# Fitting a minibinder to a helical site on an Mrr domain protein

How can a small protein cover an oily strip that has charged residues all along its edges? This site, on a bacterial type IV restriction endonuclease Mrr domain-containing protein, offers a helix where leucine, methionine and tyrosine sit among lysines and acids. The binder is a 63-residue minibinder with two helices. Every structure and binding effect here is computed, not measured.

Target sequence: MTRRTDGDETWMRLQMWMKGQKSAERLSANILNSEGYKSIDPSHPLGGRDGIKDIICTKDKLRWIGACYFPREQKNFKEIKEKFTNDFIGVEKNNAEGIVFITNQELSLGERKNLKEYSNDFEIEIYHLERIAHLLNCPQNYGVRLEFLDIEMTKEEQLSYFVHKDNELHKLCDMVESLVKDYKSYKKATEADEFETRGEDEVTNAIGELFDKVWYDRHQGLRYRVEQEGEYIHPKVWKEALKVAKEVEEKYGIENLGPWTDFEWGMLNGKLSALRWFFGEEWDMLDT

Starting binder: MSFFSDSSEKKIEEIQKKVKKIRKRIKNGSDPSEVQRQLDEALDEAEELIKKFKRLKRFFRRR

The predicted pose of the binder on its target:
């Protein structure tokens, strides 16, 4: 179709975009996906709401708003920047940390720098005409290029596509083989009791002991306040608390019930919290 | 109690099925966009499982 060493046809078909807004949004979504952006709702198609973009995605642990601008002809920089700044409003409105602006417009290095410097508070990424054309001429995007620009692979590109996909498939096969080996090793070790988890009774007993030790230490603090500082407690409640404290002392021995250093106290509460979380409590459940 | 084996085994089997499907589509030259999406998905899934088992090995081994 065209010479294999230039992107003139891809460039020209992008620049002379005639497929409308829906297709521009779908193309932009495919470009972002190939660049590692993930939709928060991958089943939801790209769609614009009036004045504010609703393309929301993540990359590098950041939340991004995606915006596309595909007019039928090249616009001057003033018009492109006006579109960008209008779309930028959506960053804060959607609790995003950045905007990725995808456009079929040519932008010089200085113009891209101007847009990137629009805000110091938010991340800005620009996919301009030349960048998009380059990405669509890479083997991983030949399918996208065909779907949206109707540009078929040359014979040389078909070979490159096959080699690329075959290499990626070999990589995946190697990863699966390594994964199967790791899984079998893990399973064999746990069946040989090297990694066998403790039984429910043993874990429940550990939770009880940790609970009793944490409770007893709090009780001793309360006992000091009742006996030395005159804190009031209903006599029936206090009598029961003293009974429980005696049972705890008899069960574990007073020497094993404190006093605790700050480190030891943190360890007790950490162990108790983690084990209770395992059984469905909140991560920081410490109530006794 | 079998905390770790059943879910991971199912995920490995799903990836293996995807590999077979992807291999056929590459050989047939079918639907390049779909092949790419399926391959990217399978690679991400395998990488996550590999990271999971690396973490588990460190947490439960004494080496």
């Amino acid at each position: 179709m065209t010479r294999r060493t230039d992107g003139d046809e891809t460039w020209m078909r992008l620049q002379m975009w005639m497929k409308g807004q829906k297709s521009a949004e779908r193309l932009s979504a495919n470009i972002l996906n190939s660049e590692g952006y993930k939709s928060i709702d991958p089943s939801h198609p790209l769609g614009g709401r009036d004045g504010i973009k609703d393309i929301i995605c993540t990359k590098d642990k950041l939340r991004w708003i995606g915006a596309c601008y595909f007019p039928r002809e090249q616009k001057n920089f003033k018009e492109i920047k006006e579109k960008f700044t209008n779309d930028f409003i959506g960053v804060e409105k959607n609790n995003a940390e950045g905007i990725v602006f995808i456009t079929n417009q040519e932008l010089s290095l200085g113009e891209r720098k101007n847009l990137k410097e629009y805000s110091n508070d938010f991340e800005i990424e620009i996919y301009h005409l030349e960048r998009i054309a380059h990405l669509l001429n890479c083997p991983q995007n030949y399918g996208v290029r065909l779907e949206f620009l109707d540009i078929e692979m040359t014979k040389e590109e078909q070979l490159s596509y096959f080699v690329h996909k075959d290499n990626e498939l070999h990589k995946l096969c190697d990863m699966v083989e390594s994964l199967v080996k790791d899984y079998k090793s893990y399973k064999k070790a746990t069946e040989a009791d090297e990694f066998e988890t403790r039984g429910e009774d043993e874990v429940t007993n550990a939770i009880g002991e940790l609970f009793d030790k944490v409770w007893y230490d709090r009780h001793q603090g309360l006992r000091y306040r009742v006996e030395q500082e005159g804190e009031y407690i209903h006599p029936k409640v206090w009598k029961e608390a003293l009974k429980v404290a005696k049972e705890v002392e008899e069960k574990y021995g007073i020497e094993n019930l404190g006093p605790w250093t700050d480190f030891e106290w943190g360890m007790l509460n950490g162990k108790l919290s983690a084990l209770r979380w395992f059984f469905g409590e909140e991560w920081d459940m410490l109530d006794t | 109690m079998s905390f770790f084996s059943d879910s991971s085994e199912k995920k490995i089997e799903e990836i293996q099925k995807k590999v077979k499907k992807i291999r056929k589509r590459i050989k047939n030259g079918s639907d390049p966009s779909e092949v790419q999406r399926q391959l990217d998905e399978a690679l991400d899934e395998a990488e996550e499982l590999i990271k999971k088992f690396k973490r588990l090995k460190r947490f439960f081994r004494r080496r």

Mutations always belong to the binder. Residues numbered above 63 are the target's, and lower-numbered target residues are marked as such. Each mutant is built on, and compared with, the best design so far.

## Along the target helix

Problem. In binder helix 1, E9 rests against Y183 and hydrogen-bonds to it; in helix 2, L49 touches L179. With E9S+L49V, does the binder hold on any differently?

Solution. Yes, it is predicted to lose hold badly, and the starting design stays. No reliable bound arrangement emerges. Shortening both side chains may remove support, but their effects cannot be separated.

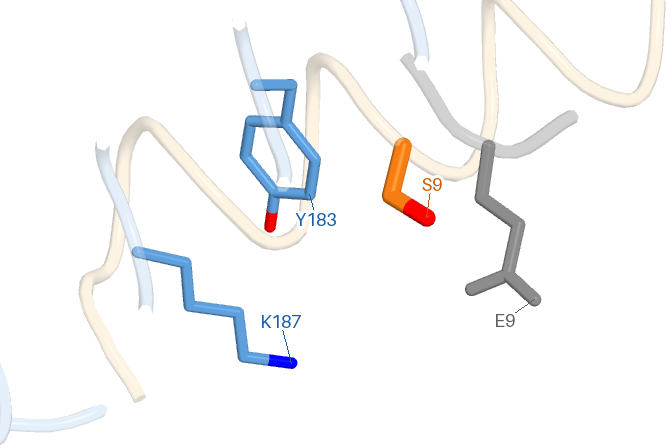
E9S beside target Y183 and K187, with the old side chain gray, the new one orange and target residues blue. Throughout, dashed lines are the polar contacts of just the one model drawn; the text goes by what most predictions agree on, which may be fewer bonds.

Problem. In helix 2, S33 hydrogen-bonds to the backbone of G143 and V144, while L43 lies against K171 and L172. How does S33I+L43M fare?

Solution. It fares better in the prediction and is kept. I33 trades hydrogen bonding for packing against G143, V144 and E147, and M43 touches E168 and L172. Broader nonpolar contact may help, though either mutation could be responsible.

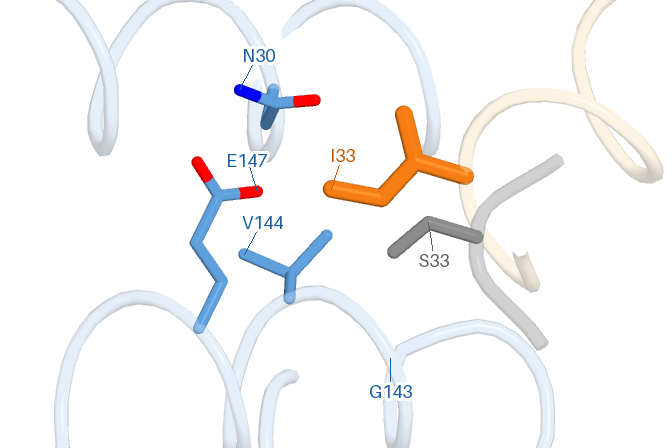
S33I near target G143, V144 and E147.

Problem. I26 in helix 1 meets F162, K165 and L169; R62, at the end of helix 2, only grazes D193 through F195. What would you expect from I26M+R62Y?

Solution. Expect roughly unchanged binding, so neither is kept. Y62 settles against S185, Y186, A189 and F195, but M26 leaves F162 and binder I22 leaves L169. Gains and losses may cancel.

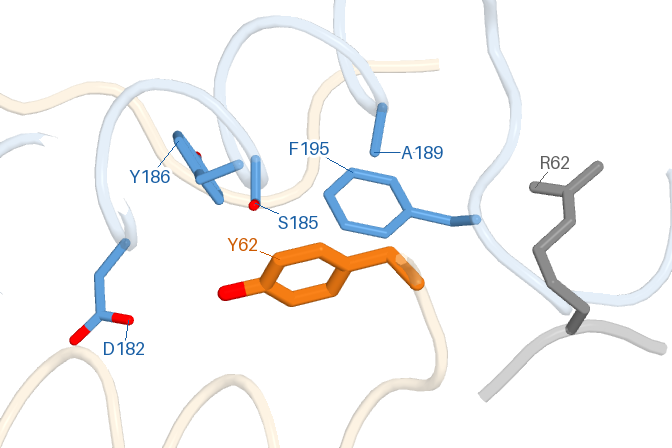
R62Y near target Y186, A189 and F195, with the old binder overlaid on the mutant's pose.

Problem. L39 in helix 2 sits against E168 and L169, and R62 still skims the loop around F195. How does L39A+R62F affect recognition?

Solution. Predicted recognition suffers greatly, with no trustworthy placement of the binder, and the pair is dropped. Position 62 has already tolerated an aromatic ring, so the loss of leucine's bulk is the likelier cause.

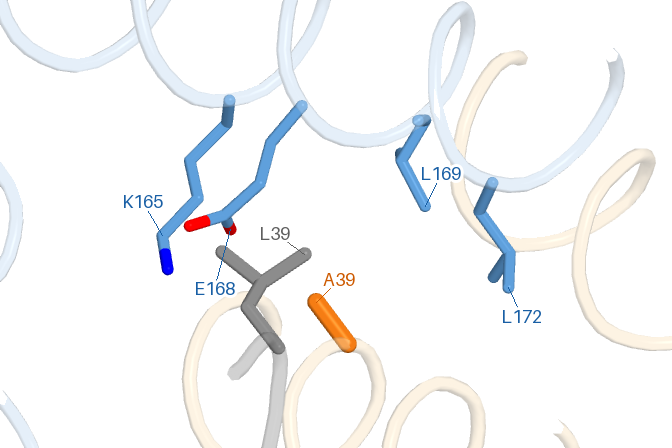
L39A among target K165, E168, L169 and L172.

## The tyrosine patch and the leucine strip

Problem. S5, early in helix 1, touches Y183 and hydrogen-bonds to it through the backbone; F60, late in helix 2, leans on F195. Could S5I+F60H tighten the hold?

Solution. No, the modelled hold stays similar, and neither is adopted. I5 lacks the hydrogen bond but touches Y183, Y186 and K187, perhaps an even exchange. H60 preserves the contact with F195.

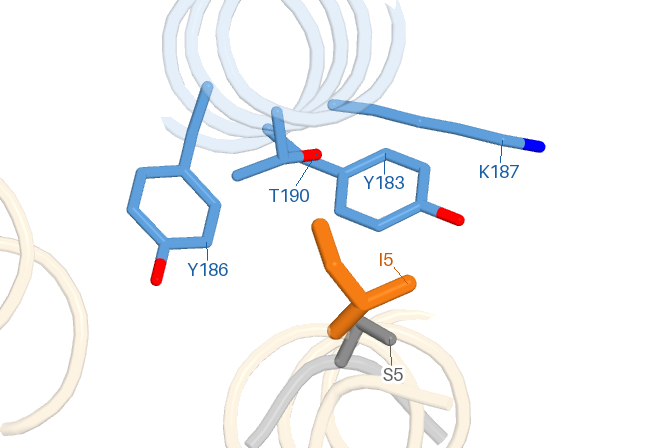
S5I near target Y183, Y186 and K187.

Problem. V19 in helix 1 touches L172, and F53 in helix 2 covers L179, Y183 and Y186. If we swap in V19I+F53L, does the hold change?

Solution. Yes, the binder is predicted to hold on better, and both are carried forward. I19 spans L169, L172, C173 and V176, L53 meets D182, Y183 and Y186, and binder E9 gains a salt bridge to K187. Isoleucine's extra carbon plausibly fills the oily strip better, although it is not tested alone.

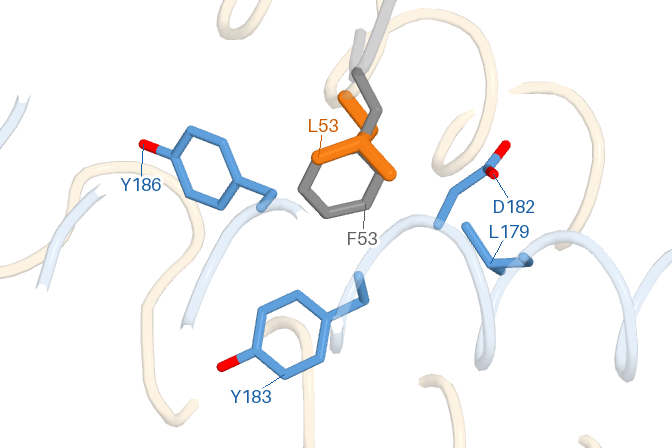
F53L among target L179, D182, Y183 and Y186.

Problem. In helix 2, V35 only brushes Y161, and K57 is marginally in contact with D182 and Y186. How does V35L+K57E compare?

Solution. It is computed to fare better and becomes the best design so far. The longer L35 reaches K165, whose hydrocarbon stem may offer useful packing. E57 hardly meets D182, so the contacts do not explain any benefit from reversing that charge.

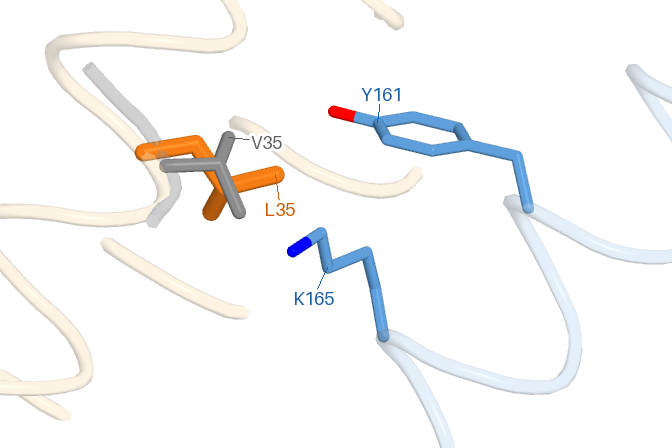
V35L beside target Y161 and K165.

## The central face and its borders

Problem. Q16 in helix 1 lightly touches V176 and V180; Q36 in helix 2 hydrogen-bonds to K165 and E168. What should we expect of Q16F+Q36L?

Solution. Expect much weaker binding; the mutant has no convincing pose and is discarded. Leucine may suit these charged neighbours poorly, or phenylalanine may crowd the interface.

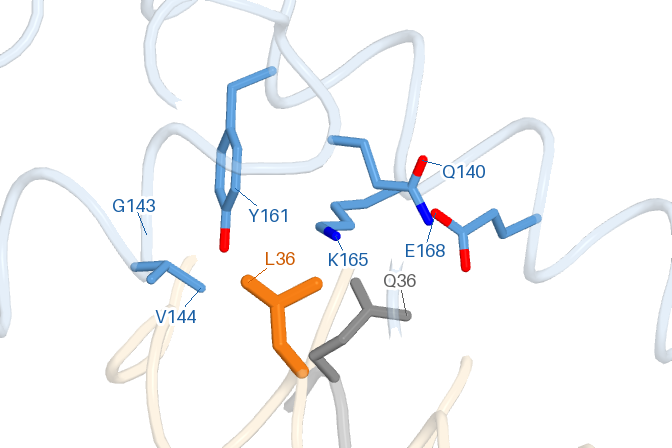
Q36L overlaid on the earlier design's pose, near target Q140, K165 and E168.

Problem. Midway along helix 2, A46 sits just within reach of L172, M175, V176 and L179, and E47 touches M175. What does A46L+E47Y do to recognition?

Solution. Recognition suffers severely in the prediction, and neither is kept. No dependable complex is available to inspect, but there may be too little room for larger side chains here.

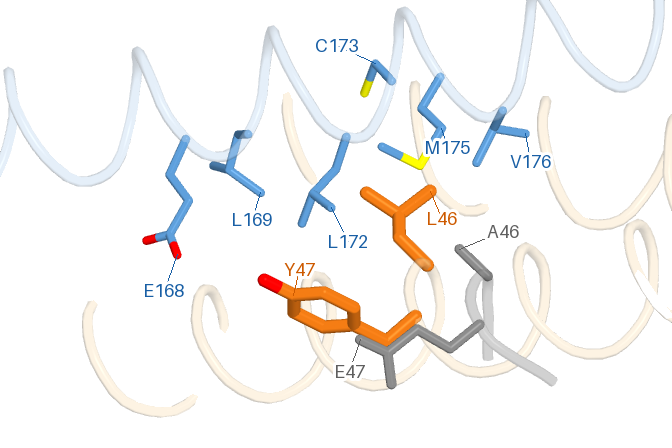
A46L+E47Y near target L172, M175 and V176.

Problem. The binder's terminal M1 makes a backbone hydrogen bond to T197, and F60 rests on F195. Could M1S+F60H give a tighter hold?

Solution. No, the predicted hold is similar, and the best design so far stands. S1 loses its hydrogen bond, while H60 touches T190 and hydrogen-bonds to D193. These peripheral contacts seem replaceable.

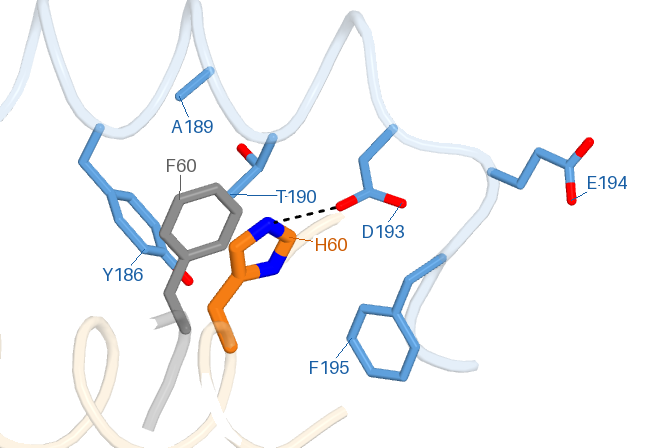
F60H near target T190, D193 and F195.

Problem. In helix 2, L39 contacts E168 and L169, and I50 contacts M175 and L179. Does L39V+I50M hold on any differently?

Solution. Yes, its computed hold is far weaker, and it is set aside. M50 keeps the same partners, but V39 no longer reaches L169 and binder L35 leaves K165. As with alanine, a shorter side chain at 39 is the likely culprit.

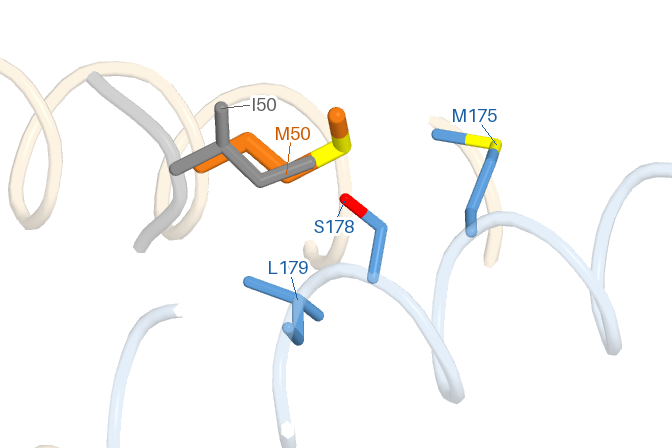
I50M beside target M175, S178 and L179.

Problem. D40 in helix 2 hydrogen-bonds to target N33 but lies near E168, another negative charge. I50 still lies on M175 and L179. How does D40N+I50E fare?

Solution. It fares better in the model, and both are retained. The binder shifts: N40 only skims target N30, N33 and G47, E50 touches L179, and binder I12 moves from L179 to V180. Relief of charge repulsion is a plausible reason, though the second mutation and the shift prevent firm credit.

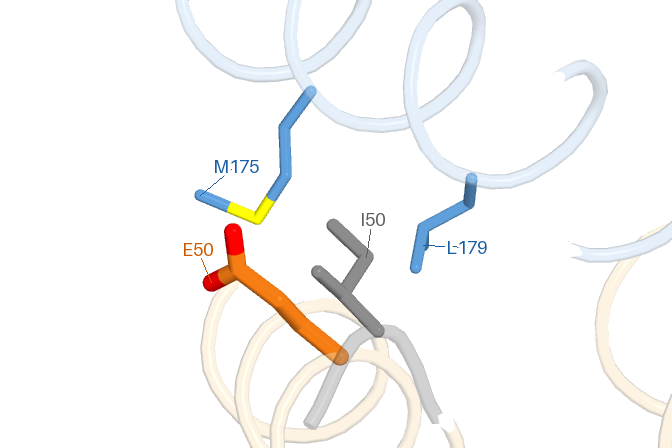
I50E beside target M175 and L179.

## The flanking loops and polar rim

Problem. S2, in the binder's opening loop, has no steady target partner; S5 retains its backbone hydrogen bond to Y183. What would you expect from S2K+S5I?

Solution. Expect weaker binding, so the pair is dropped. K2 makes a backbone hydrogen bond to T197, while I5 touches Y183 and K187 without the old bond. Farther away, binder P32 loses M153 and its hydrogen bond to Y161. Since S5I is tolerated in an earlier mutant, K2 or the shifted setting may be responsible.

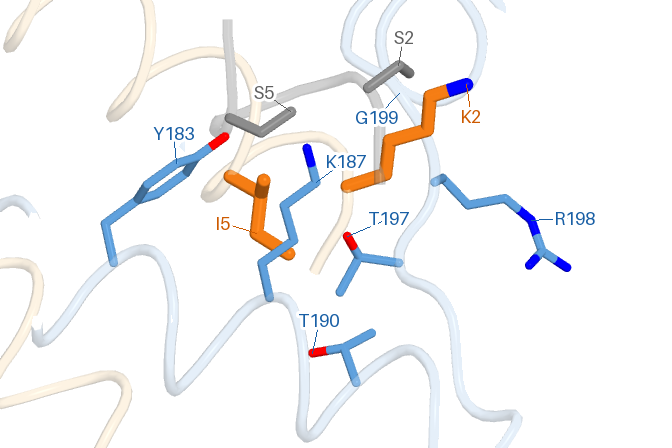
S2K+S5I near target Y183, K187 and T197.

Problem. In helix 2, Q36 now touches G143, and M43 lies across L172 and M175. How does Q36N+M43P affect recognition?

Solution. Predicted recognition looks essentially the same, and neither is carried forward. N36 hydrogen-bonds to target N30 and K165, and P43 keeps methionine's partners, though binder A46 and E47 leave M175. Proline usually strains a helix; the new polar contacts may offset that cost.

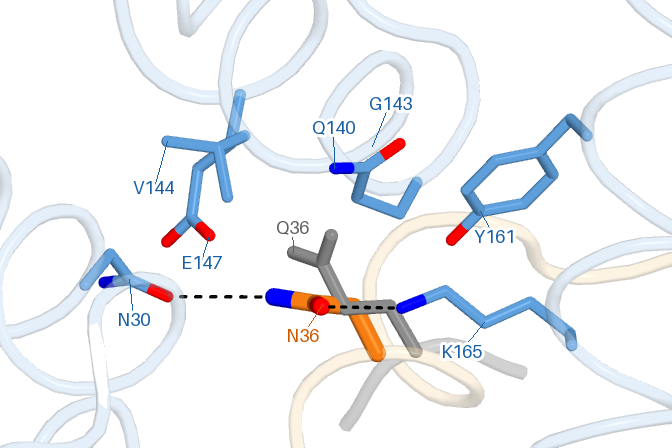
Q36N near target N30, G143 and K165.

Problem. In helix 2, N40 grazes target N30, N33 and G47, and A42 just reaches L172. Could N40D+A42I tighten the hold?

Solution. No, the modelled hold is far looser, and the mutant is rejected. D40 hydrogen-bonds to target N33 again and I42 meets L172, but binder I19 and I22 both lose L169. The restored charge may be unfavorable, or the bulkier I42 may displace helix 1.

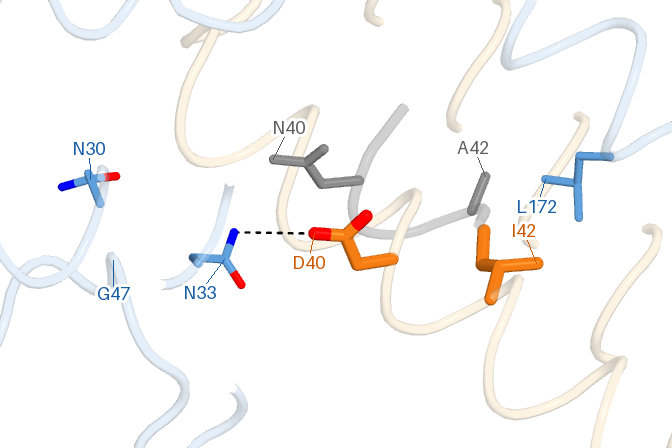
N40D+A42I near target N30, N33, G47 and L172.

Problem. Late in helix 1, R25 brushes F162, and I26 nestles against K165, D166 and L169. If we swap in R25T+I26F, does the binder hold on differently?

Solution. Yes, it is predicted to lose hold, and neither is kept. T25 has no steady partner, and F26 gains F162 but leaves L169, as do binder I19 and R23. The large ring may lift helix 1 off that leucine.

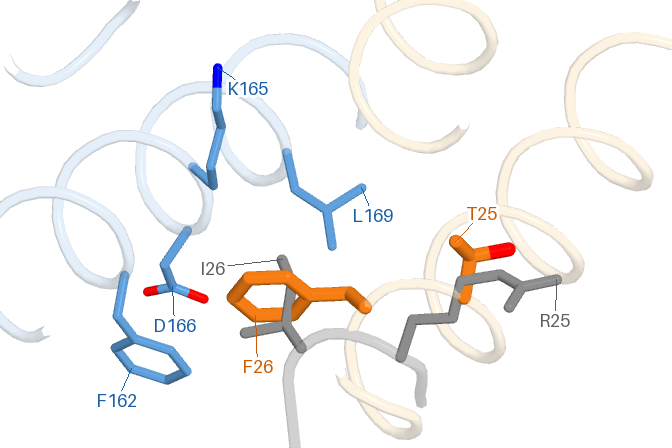
R25T+I26F among target F162, K165, D166 and L169.

## The whole interface

The best design overall carries V19I+S33I+V35L+D40N+L43M+I50E+F53L+K57E. It is predicted to bind far better than the start, and its interface is modelled with confidence.

Final binder: MSFFSDSSEKKIEEIQKKIKKIRKRIKNGSDPIELQRQLNEAMDEAEELEKKLKRLERFFRRR

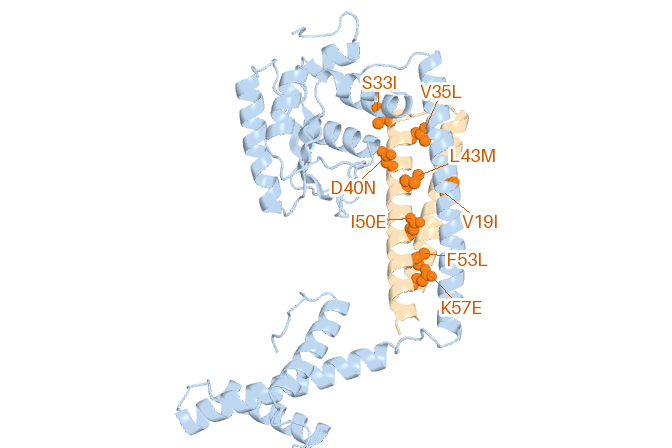
The final complex, with the target pale blue, the binder pale orange and side chains that differ from the start as orange spheres.

Because the mutations come in pairs, preferences at single positions remain inferences. The predictions favor medium-sized nonpolar side chains along the target helix: binder I19, I22 and I26 around L169, L35 and L39 near K165, and M43 over L172 and M175. Binder I33 extends the packing to L146 and E147, while S5, E9, I12 and L53 surround Y183 and L49 covers L179.

At the rim, they favor a neutral amide at binder position 40 and accept either glutamine or asparagine at 36. Glutamate is accommodated at 50 and 57, and binder D44 and E47 pair with target K38. Positions 1, 60 and 62 appear more forgiving. The predictions argue against shortening L39, trimming E9 and L49 together, combining hydrophobic replacements at 16 and 36, or adding bulk at 26, 42 or the 46 and 47 pair. Above all, they favor keeping the target's L169 well covered.